Researcher: A binder for this cyclic nucleotide-binding protein from Chitinophagaceae faces a largely helical site where leucines and aromatic rings lie among charged and amide side chains. How can it cover the oily parts without leaving buried polar groups short of partners?

The target sequence is: MEQALFRHFNQFISLSTEEFSTLIPYFHIRKLKKKTIFIREGAYANSIAFLITGSMRAYHISEGGIEQVTQLALENHWVSDLYAFLKGTPTTLTIETIEDTEFLEFYSHDMDRLYETMPKIERYFRILFQNAYVHTQQRLNAALSIPAATRYSQLIHTHPEIARRIPLHHIASYLGITPESLSRIRKKIMQ

The starting minibinder, 65 residues long, is: VDEEELEDMAGREFDGDLADHLFAQEKLLRMVNEFIRQGNPEEAKRILRRLAQRLQAAFARRMRR

This is the structural model for those sequences.
Amino acid sequence: MEQALFRHFNQFISLSTEEFSTLIPYFHIRKLKKKTIFIREGAYANSIAFLITGSMRAYHISEGGIEQVTQLALENHWVSDLYAFLKGTPTTLTIETIEDTEFLEFYSHDMDRLYETMPKIERYFRILFQNAYVHTQQRLNAALSIPAATRYSQLIHTHPEIARRIPLHHIASYLGITPESLSRIRKKIMQ
Amino acid sequence: VDEEELEDMAGREFDGDLADHLFAQEKLLRMVNEFIRQGNPEEAKRILRRLAQRLQAAFARRMRR
């Protein structure tokens, strides 16, 4: 369990096993069945999840009552309402498991103590937050200028497991297209 | 009027921290996805593209500070 998080941290900072052992108490193992709400819209999003196995989606319900998937997360990714987590405000997102999911949970109230325990971990979280910004920027720019078929091909090229594991209508919502449009795109690309 | 309101909102968030900028970009992405799903005109998409570019420029200035 914790070995996945250790390897993940070491992609971005140099962390010994002894140093990592001081961080372990801050991360709590959780297990949720598929289609279970982790964080509900209107609640405080007091934690973030690092996925060990399974998958989650984060979504917003527009004024028109449409679910808009803003995040799809599989193993070795964090999922949260990062704004709500950092600002201490109620979330406008619902975060829900897609598959049976096991994850490590980190609480916002422990962040200052974590930084005091391991000052170099602050660099990790700075990189994490900057990468979240860059990823969202790339998605926004792509949605504004790149055809949906190309955006799907790029997504599946980078993360082929999404096509196999994530229901079509969640992928379509994540790309901002209808399930019917995505179904046609998949047929053209894969056949 | 809608364009001015969006620009005023974005200007406020442009001066915020990294979390504020992330929130603004996620909000814009949701608006763009809704417009695409609804089949809205290319002019609305052009306005949102310009706003996205302004947010990205403001973030670049913040990274230099």

Modeller: That depends on the size, shape and polarity of the side chains it presents, which here come mainly from its second and third helices. The structures and effects we discuss are all computed predictions, with no experimental test behind them. Each variant is made from the reference, meaning the best design so far, and compared with it.

Researcher: Does L29I/Q56H reduce binding to the target?

Modeller: Yes, it reduces predicted binding. On the binder's second helix, Ile29 keeps leucine's contacts with target Arg139 and Leu140. On the third, Gln56 lies against target Gln137 and hydrogen-bonds to Asn141, whereas histidine only grazes Tyr133 and Gln137. Binder Leu18, Glu26 and Val32 also lose contacts. The missing hydrogen bond may matter, but neither substitution is isolated.

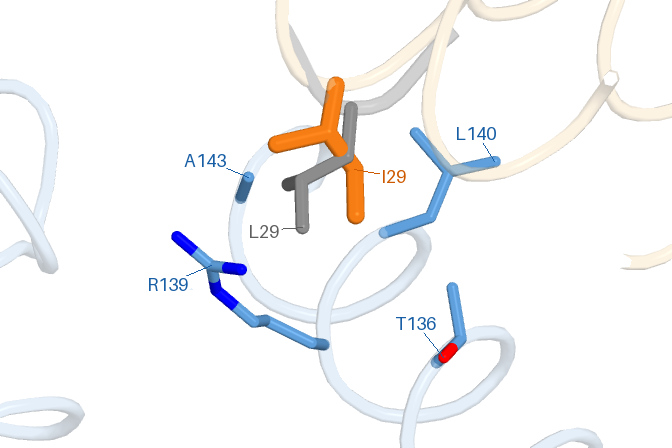
L29I beside target Arg139 and Leu140, with the old side chain gray, the new one orange and target residues blue. These views use one predicted model apiece and draw its polar contacts as dashes; only those that persist from model to model count as bonds in the text.

Researcher: Relative to the reference, is E34N/Q56R a tighter or a looser binder?

Modeller: Looser, by prediction. Binder Asn34 gains a hydrogen bond to target Gln68, which glutamate hardly reaches. Binder Arg56 stays against target Gln137 but gives up the bond to Asn141, and binder Glu26 loses target Thr136. The new bond apparently cannot offset the other changes.

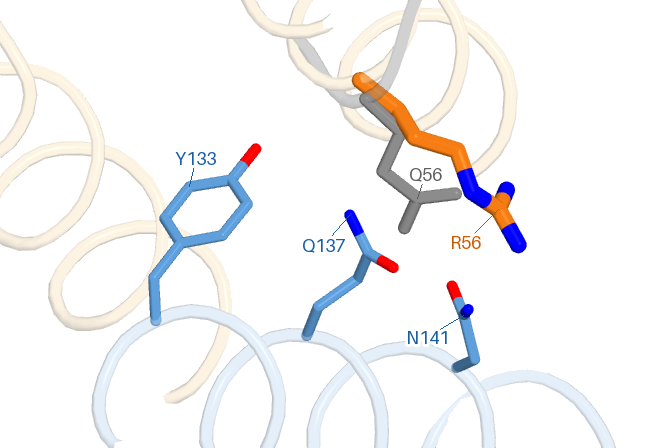
Q56R with target Tyr133, Gln137 and Asn141.

Researcher: Does D20P/M63K reduce the binder's affinity?

Modeller: Yes, it reduces computed affinity. In the reference, binder Asp20 forms a salt bridge with target Lys87, while binder Met63 just brushes target Gln130. The variant cannot be placed reliably, so its contacts are unknown. Proline removes the negative charge and may disturb the second helix.

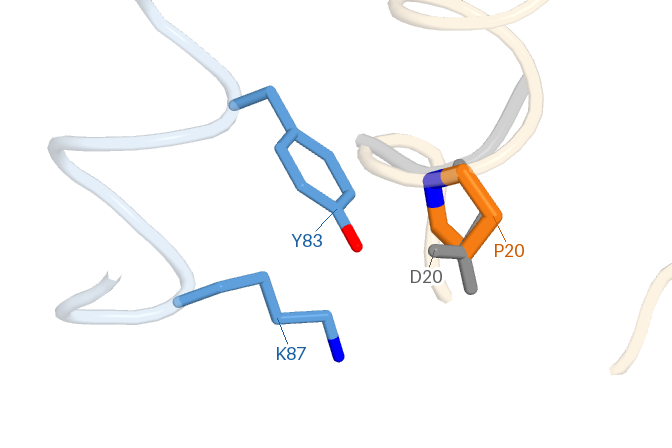
D20P with target Tyr83 and Lys87.

Researcher: How should D20Y/F59W rank against the reference?

Modeller: Below it in predicted binding. Tyrosine cannot replace binder Asp20's salt bridge to target Lys87, and tryptophan enlarges the ring that binder Phe59 sets against target Tyr133. Lost charge pairing or crowding could be responsible, though there is no dependable structure to show either.

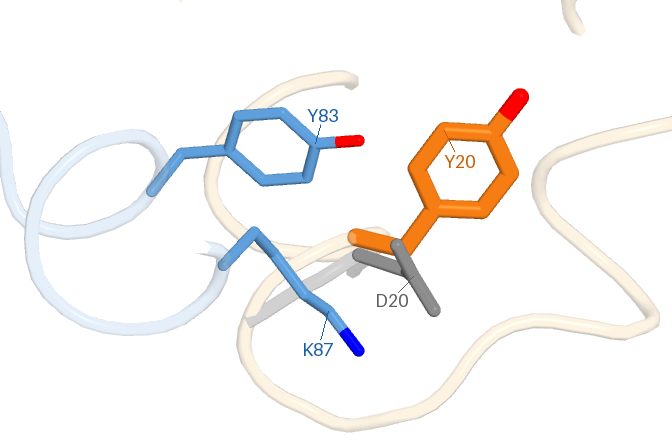
D20Y beside target Tyr83 and Lys87.

Researcher: Does F23A/L29I enhance binding?

Modeller: No, modelled binding is about the same, so the reference stays. Binder Ala23 still touches target Tyr83 without a ring, and binder Ile29 still meets target Arg139 and Leu140. Target Leu140 gains binder Gln25 as a neighbour and loses Val32. This hints that Q56H is the costly half of L29I/Q56H, unless F23A compensates here.

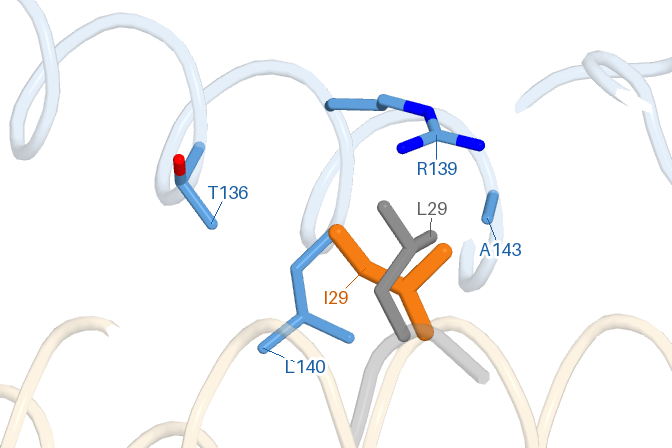
L29I among target Thr136, Arg139, Leu140 and Ala143.

Researcher: Does D17L/E34T reduce binding?

Modeller: Yes, it is predicted to. Binder Asp17, in the loop before the second helix, also forms a salt bridge with target Lys87, which leucine cannot do. Binder Glu34 has little contact to lose, but branched threonine suits a helix less well. Both explanations are inferences, since the variant's placement is uncertain.

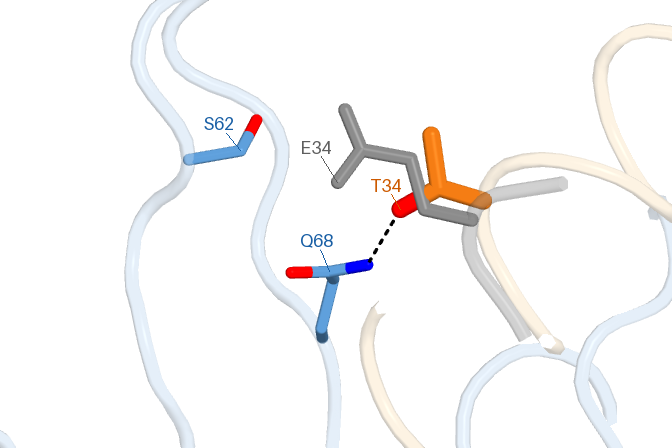
E34T with target Ser62 and Gln68.

Researcher: Is A19G/E34P tighter or looser than the reference?

Modeller: Far looser in the predictions, with no trustworthy bound arrangement. Glycine removes the methyl group that binder Ala19 rests on target Leu86. It also makes the backbone more flexible, while proline at binder position 34 removes a backbone hydrogen-bond donor. Together they may destabilize the helix that supplies most of the interface.

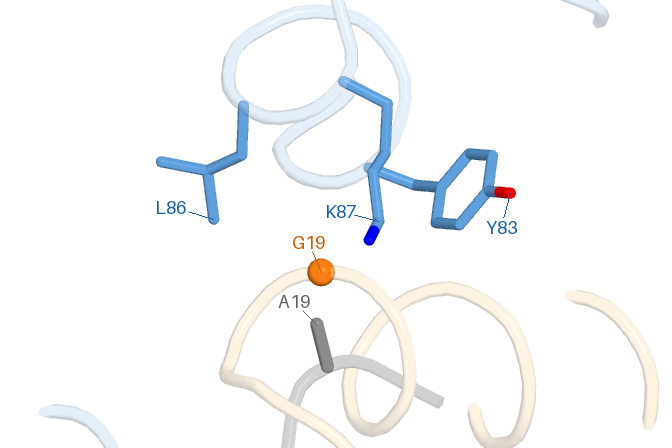
A19G with target Tyr83, Leu86 and Lys87.

Researcher: Does L18K/F23Y lower affinity for the target?

Modeller: Yes, expected affinity falls. Binder Leu18 nestles against target Phe129, Gln130 and Tyr133, a largely aromatic patch where lysine's charge could be costly to bury. F23Y adds a hydroxyl to the ring facing target Tyr83. The new contacts are unresolved, so I cannot divide the blame.

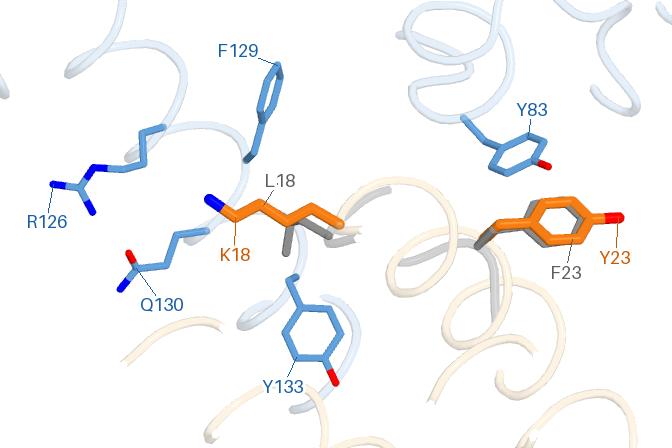
L18K/F23Y with target Tyr83, Phe129, Gln130 and Tyr133.

Researcher: Where does A52M/Q56N rank against the reference?

Modeller: Below it in computed binding. On the binder's third helix, Ala52 sits against target Leu140, where methionine may need more room. Asparagine keeps binder Gln56's amide on a shorter arm, perhaps too short for target Asn141. No reliable complex emerges to support either idea.

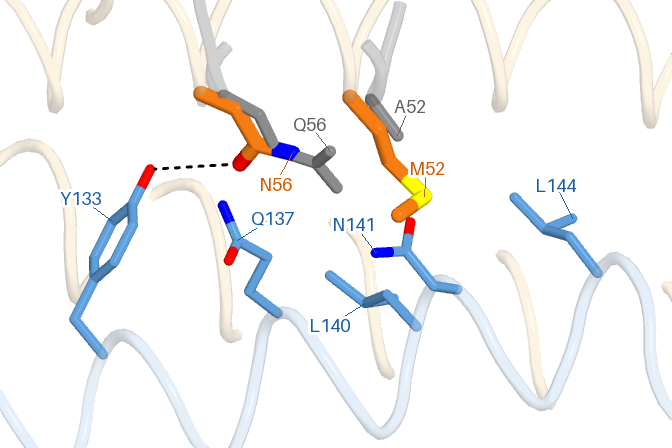
A52M/Q56N with target Gln137, Leu140 and Asn141.

Researcher: Does L22H/N33W enhance binding?

Modeller: No, it reduces predicted binding. Binder His22 keeps leucine's contacts with target Leu82, Ala132 and Tyr133, and adds hydrogen bonds to Thr136 and the Ala132 backbone. Binder Trp33 meets target Gly176, as asparagine does. Meanwhile, binder Glu26 and Arg30 lose target Thr136 and Thr70, respectively. The new bonds may not repay the cost of taking a polar ring out of water.

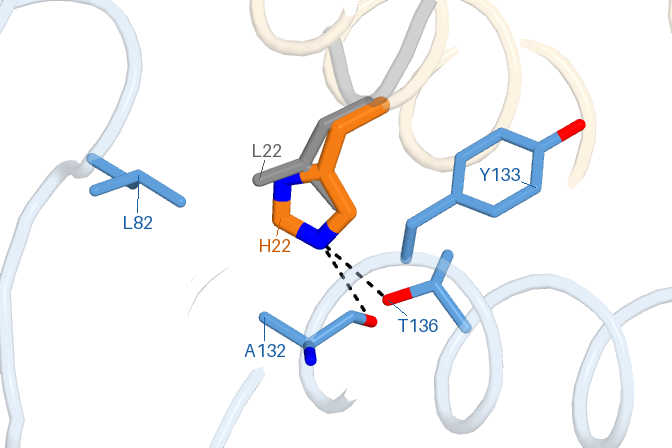
L22H among target Leu82, Ala132, Tyr133 and Thr136.

Researcher: Does H21F/L22I reduce binding?

Modeller: No, it increases modelled binding, and this variant becomes the reference. Binder Phe21 lies on target Tyr133 as histidine does, and binder Ile22 keeps target Leu82 and Tyr133 but loses Ala132. Binder Ala19 gains target Lys87, Gln25 gains target Leu140, and Glu34 hydrogen-bonds to target Gln68, while binder Leu18 and Glu26 lose contacts. A less polar cover over Tyr133 may help, though the credit belongs to the pair.

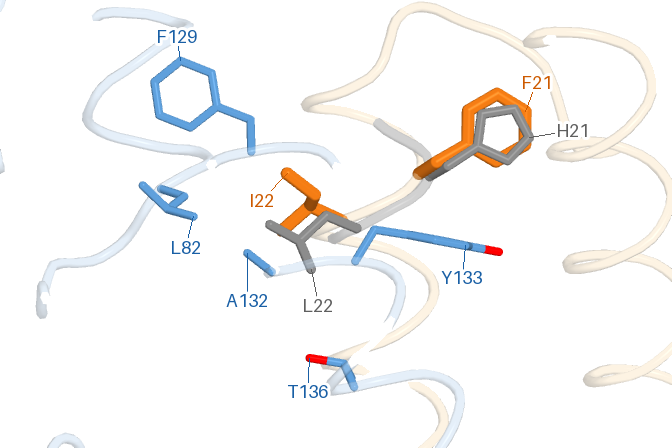
H21F/L22I with target Leu82, Phe129, Ala132 and Tyr133.

Researcher: Against that reference, is I22A/F59N tighter or looser?

Modeller: Much looser, the predictions say. Binder Ile22 contacts target Leu82 and Tyr133, and binder Phe59 meets the same tyrosine from the third helix. Small alanine and polar asparagine probably strip away hydrophobic cover from both directions, although the variant has no convincing position on the target.

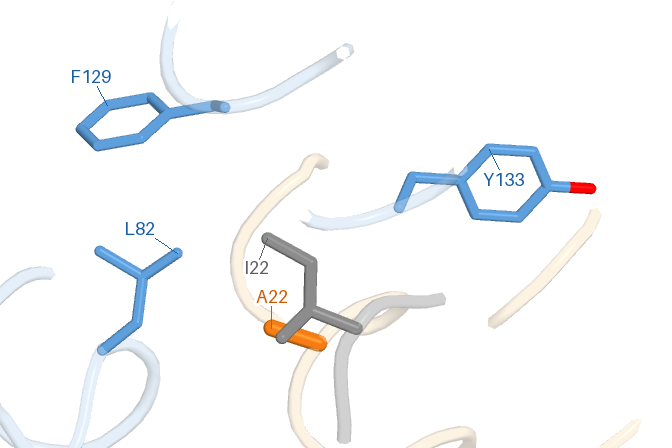
I22A with target Leu82, Phe129 and Tyr133.

Researcher: Does Q25E/R30K reduce affinity?

Modeller: Yes, predicted affinity drops. Binder Glu25 keeps glutamine's contacts with target Tyr133, Thr136, Gln137 and Leu140, but loses its hydrogen bond to the Tyr133 backbone. Binder Lys30 retains target His60 and adds Thr70. A plausible cost is the carboxylate, which cannot donate that bond and puts a charge beside hydrophobic groups.

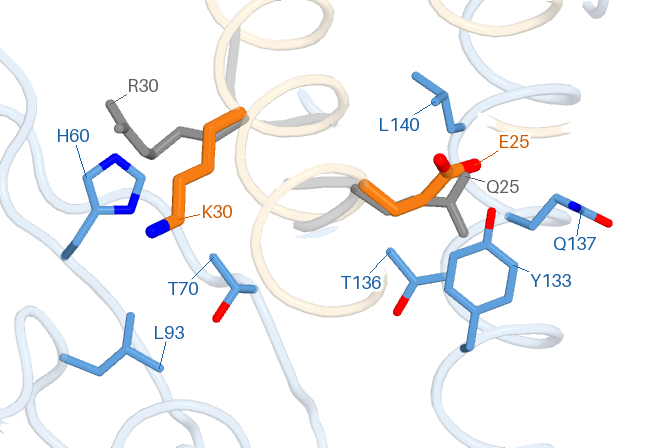
Q25E/R30K with target His60, Thr70, Tyr133 and Leu140.

Researcher: How should A19L/E26K be ranked?

Modeller: Far below the reference in expected binding. Binder Ala19 fits against target Leu86 and Lys87, where leucine may be too bulky. Binder Glu26 only skims target Gln71 and Thr136, but reversing its charge could matter at longer range. The bound geometry is too uncertain to settle this.

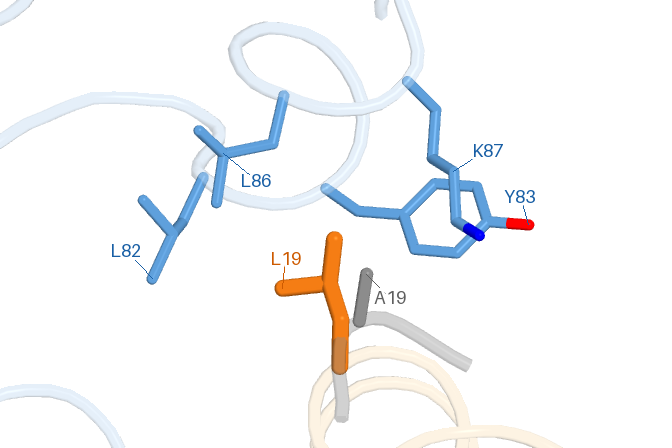
A19L among target Leu82, Tyr83, Leu86 and Lys87.

Researcher: Does F23L/Q25Y enhance binding?

Modeller: No, it greatly reduces computed binding, and no clear docking arrangement appears. Leucine replaces the binder ring beside target Tyr83, though the earlier alanine variant suggests that ring can be spared. I suspect binder Tyr25 more, since it puts a large ring where glutamine fits against target Tyr133, Thr136, Gln137 and Leu140.

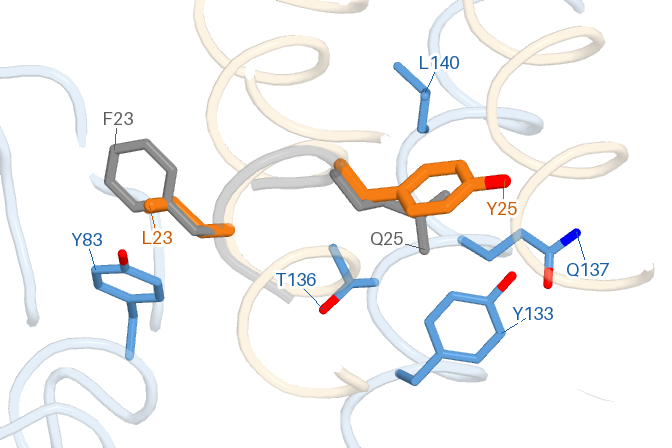
F23L/Q25Y with target Tyr83, Tyr133, Thr136 and Gln137.

Researcher: Does Q25A/F59Y reduce binding?

Modeller: No, it increases predicted binding, and both substitutions join the reference. Binder Ala25 keeps target Tyr133 and Thr136, giving up Gln137, Leu140 and the backbone hydrogen bond. Binder Tyr59 remains on target Tyr133. Binder Ile22, Glu26 and Leu55 gain target Phe129, Thr136 and Tyr133, respectively, while binder Arg49 loses its packing against target Leu144. The smaller residue may let the helices settle more snugly, but the new hydroxyl could also contribute.

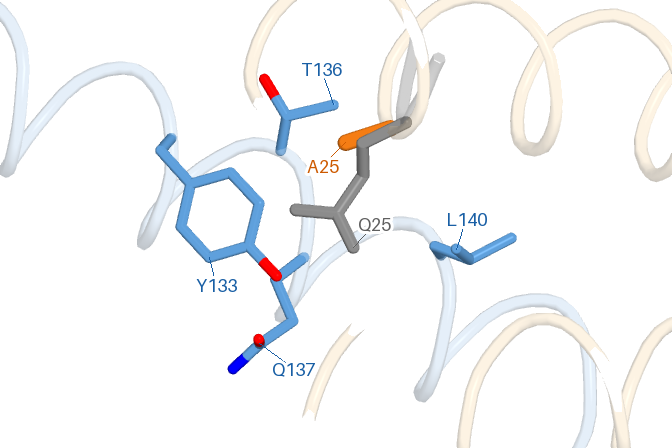
Q25A with target Tyr133, Thr136, Gln137 and Leu140.

Researcher: Is L18W/L29R a tighter or a looser binder than this reference?

Modeller: Far looser, as modelled. Binder Trp18 keeps leucine's contacts with target Phe129 and Gln130, though binder Ile22 loses Phe129. Binder Arg29 still meets target Arg139 and Leu140 and now reaches Thr70, but its positive charge lies close to that of Arg139. Repulsion probably contributes to the loss.

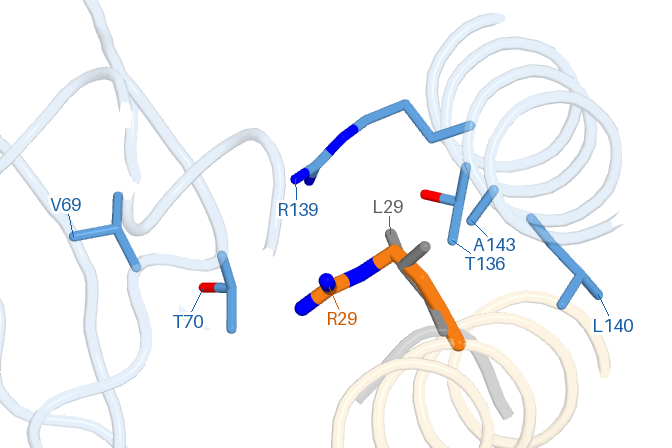
L29R with target Thr70, Arg139 and Leu140.

Researcher: Does L29F/A52Q reduce affinity?

Modeller: Yes, it lowers computed affinity. Binder Phe29 keeps target Arg139 and Leu140. Binder Gln52 retains alanine's contact with target Leu140 and adds hydrogen bonds to Gln137 and Asn141. Binder Arg30 and Gln56 gain bonds to target Thr92 and Tyr133, yet binder Glu26 and Gln56 lose packing on target Thr136 and Gln137. These contacts do not readily explain the decline, though the extra bulk may disturb the fit.

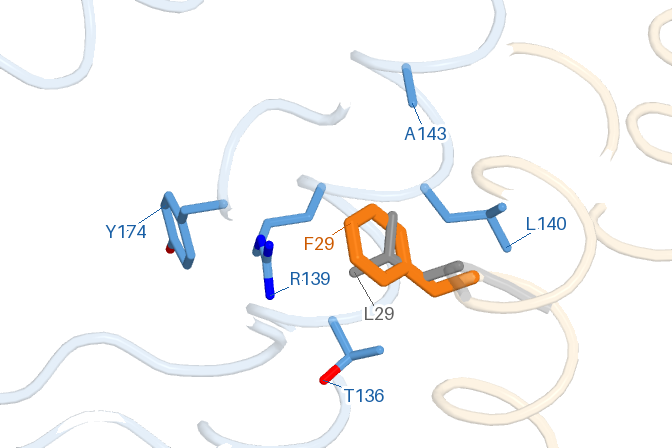
L29F with target Arg139, Leu140, Ala143 and Tyr174.

Researcher: Which design is best overall?

Modeller: The one carrying H21F/L22I/Q25A/F59Y. Its predicted binding is far better than the starting design's, and its interface is modelled with confidence.

Its sequence is: VDEEELEDMAGREFDGDLADFIFAAEKLLRMVNEFIRQGNPEEAKRILRRLAQRLQAAYARRMRR

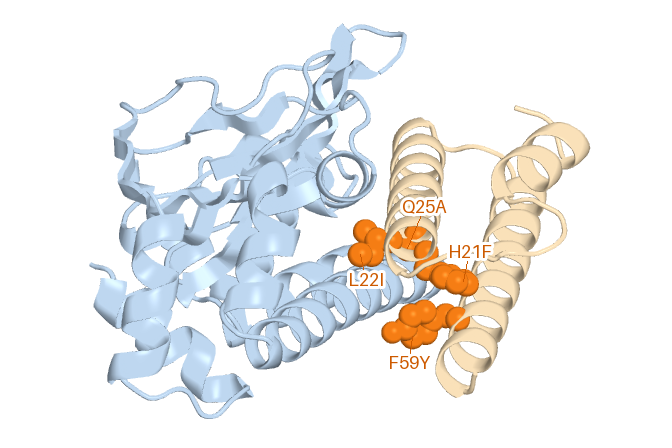
The whole final complex, with the target pale blue, the binder pale orange and side chains that differ from the start as orange spheres.

Researcher: What does this target want from a binder?

Modeller: The predictions favor hydrophobic cover around target Tyr133 and Phe129. On the binder, that means aromatic rings at 21 and 59, aliphatic side chains at 18 and 22, and a small alanine at 25. Further along, binder Leu28, Leu29, Val32 and Ala52 surround target Leu140, with leucine or perhaps isoleucine suiting position 29. Binder Ala19 sits against target Leu86, and the acidic binder residues 17 and 20 pair with target Lys87. Glutamine is the favored residue at binder position 56, although its bond to target Asn141 is absent from the final design.

Because the substitutions come in pairs, each single-position preference is an inference. With that caution, the predictions argue against removing those acids, putting proline or glycine in the second helix, introducing charge at 18, 25 or 29, or adding bulk at 19, 25, 29 or 52. Extra hydrogen bonds do not ensure a gain, and at the centre of this site the predictions favor close, largely nonpolar packing.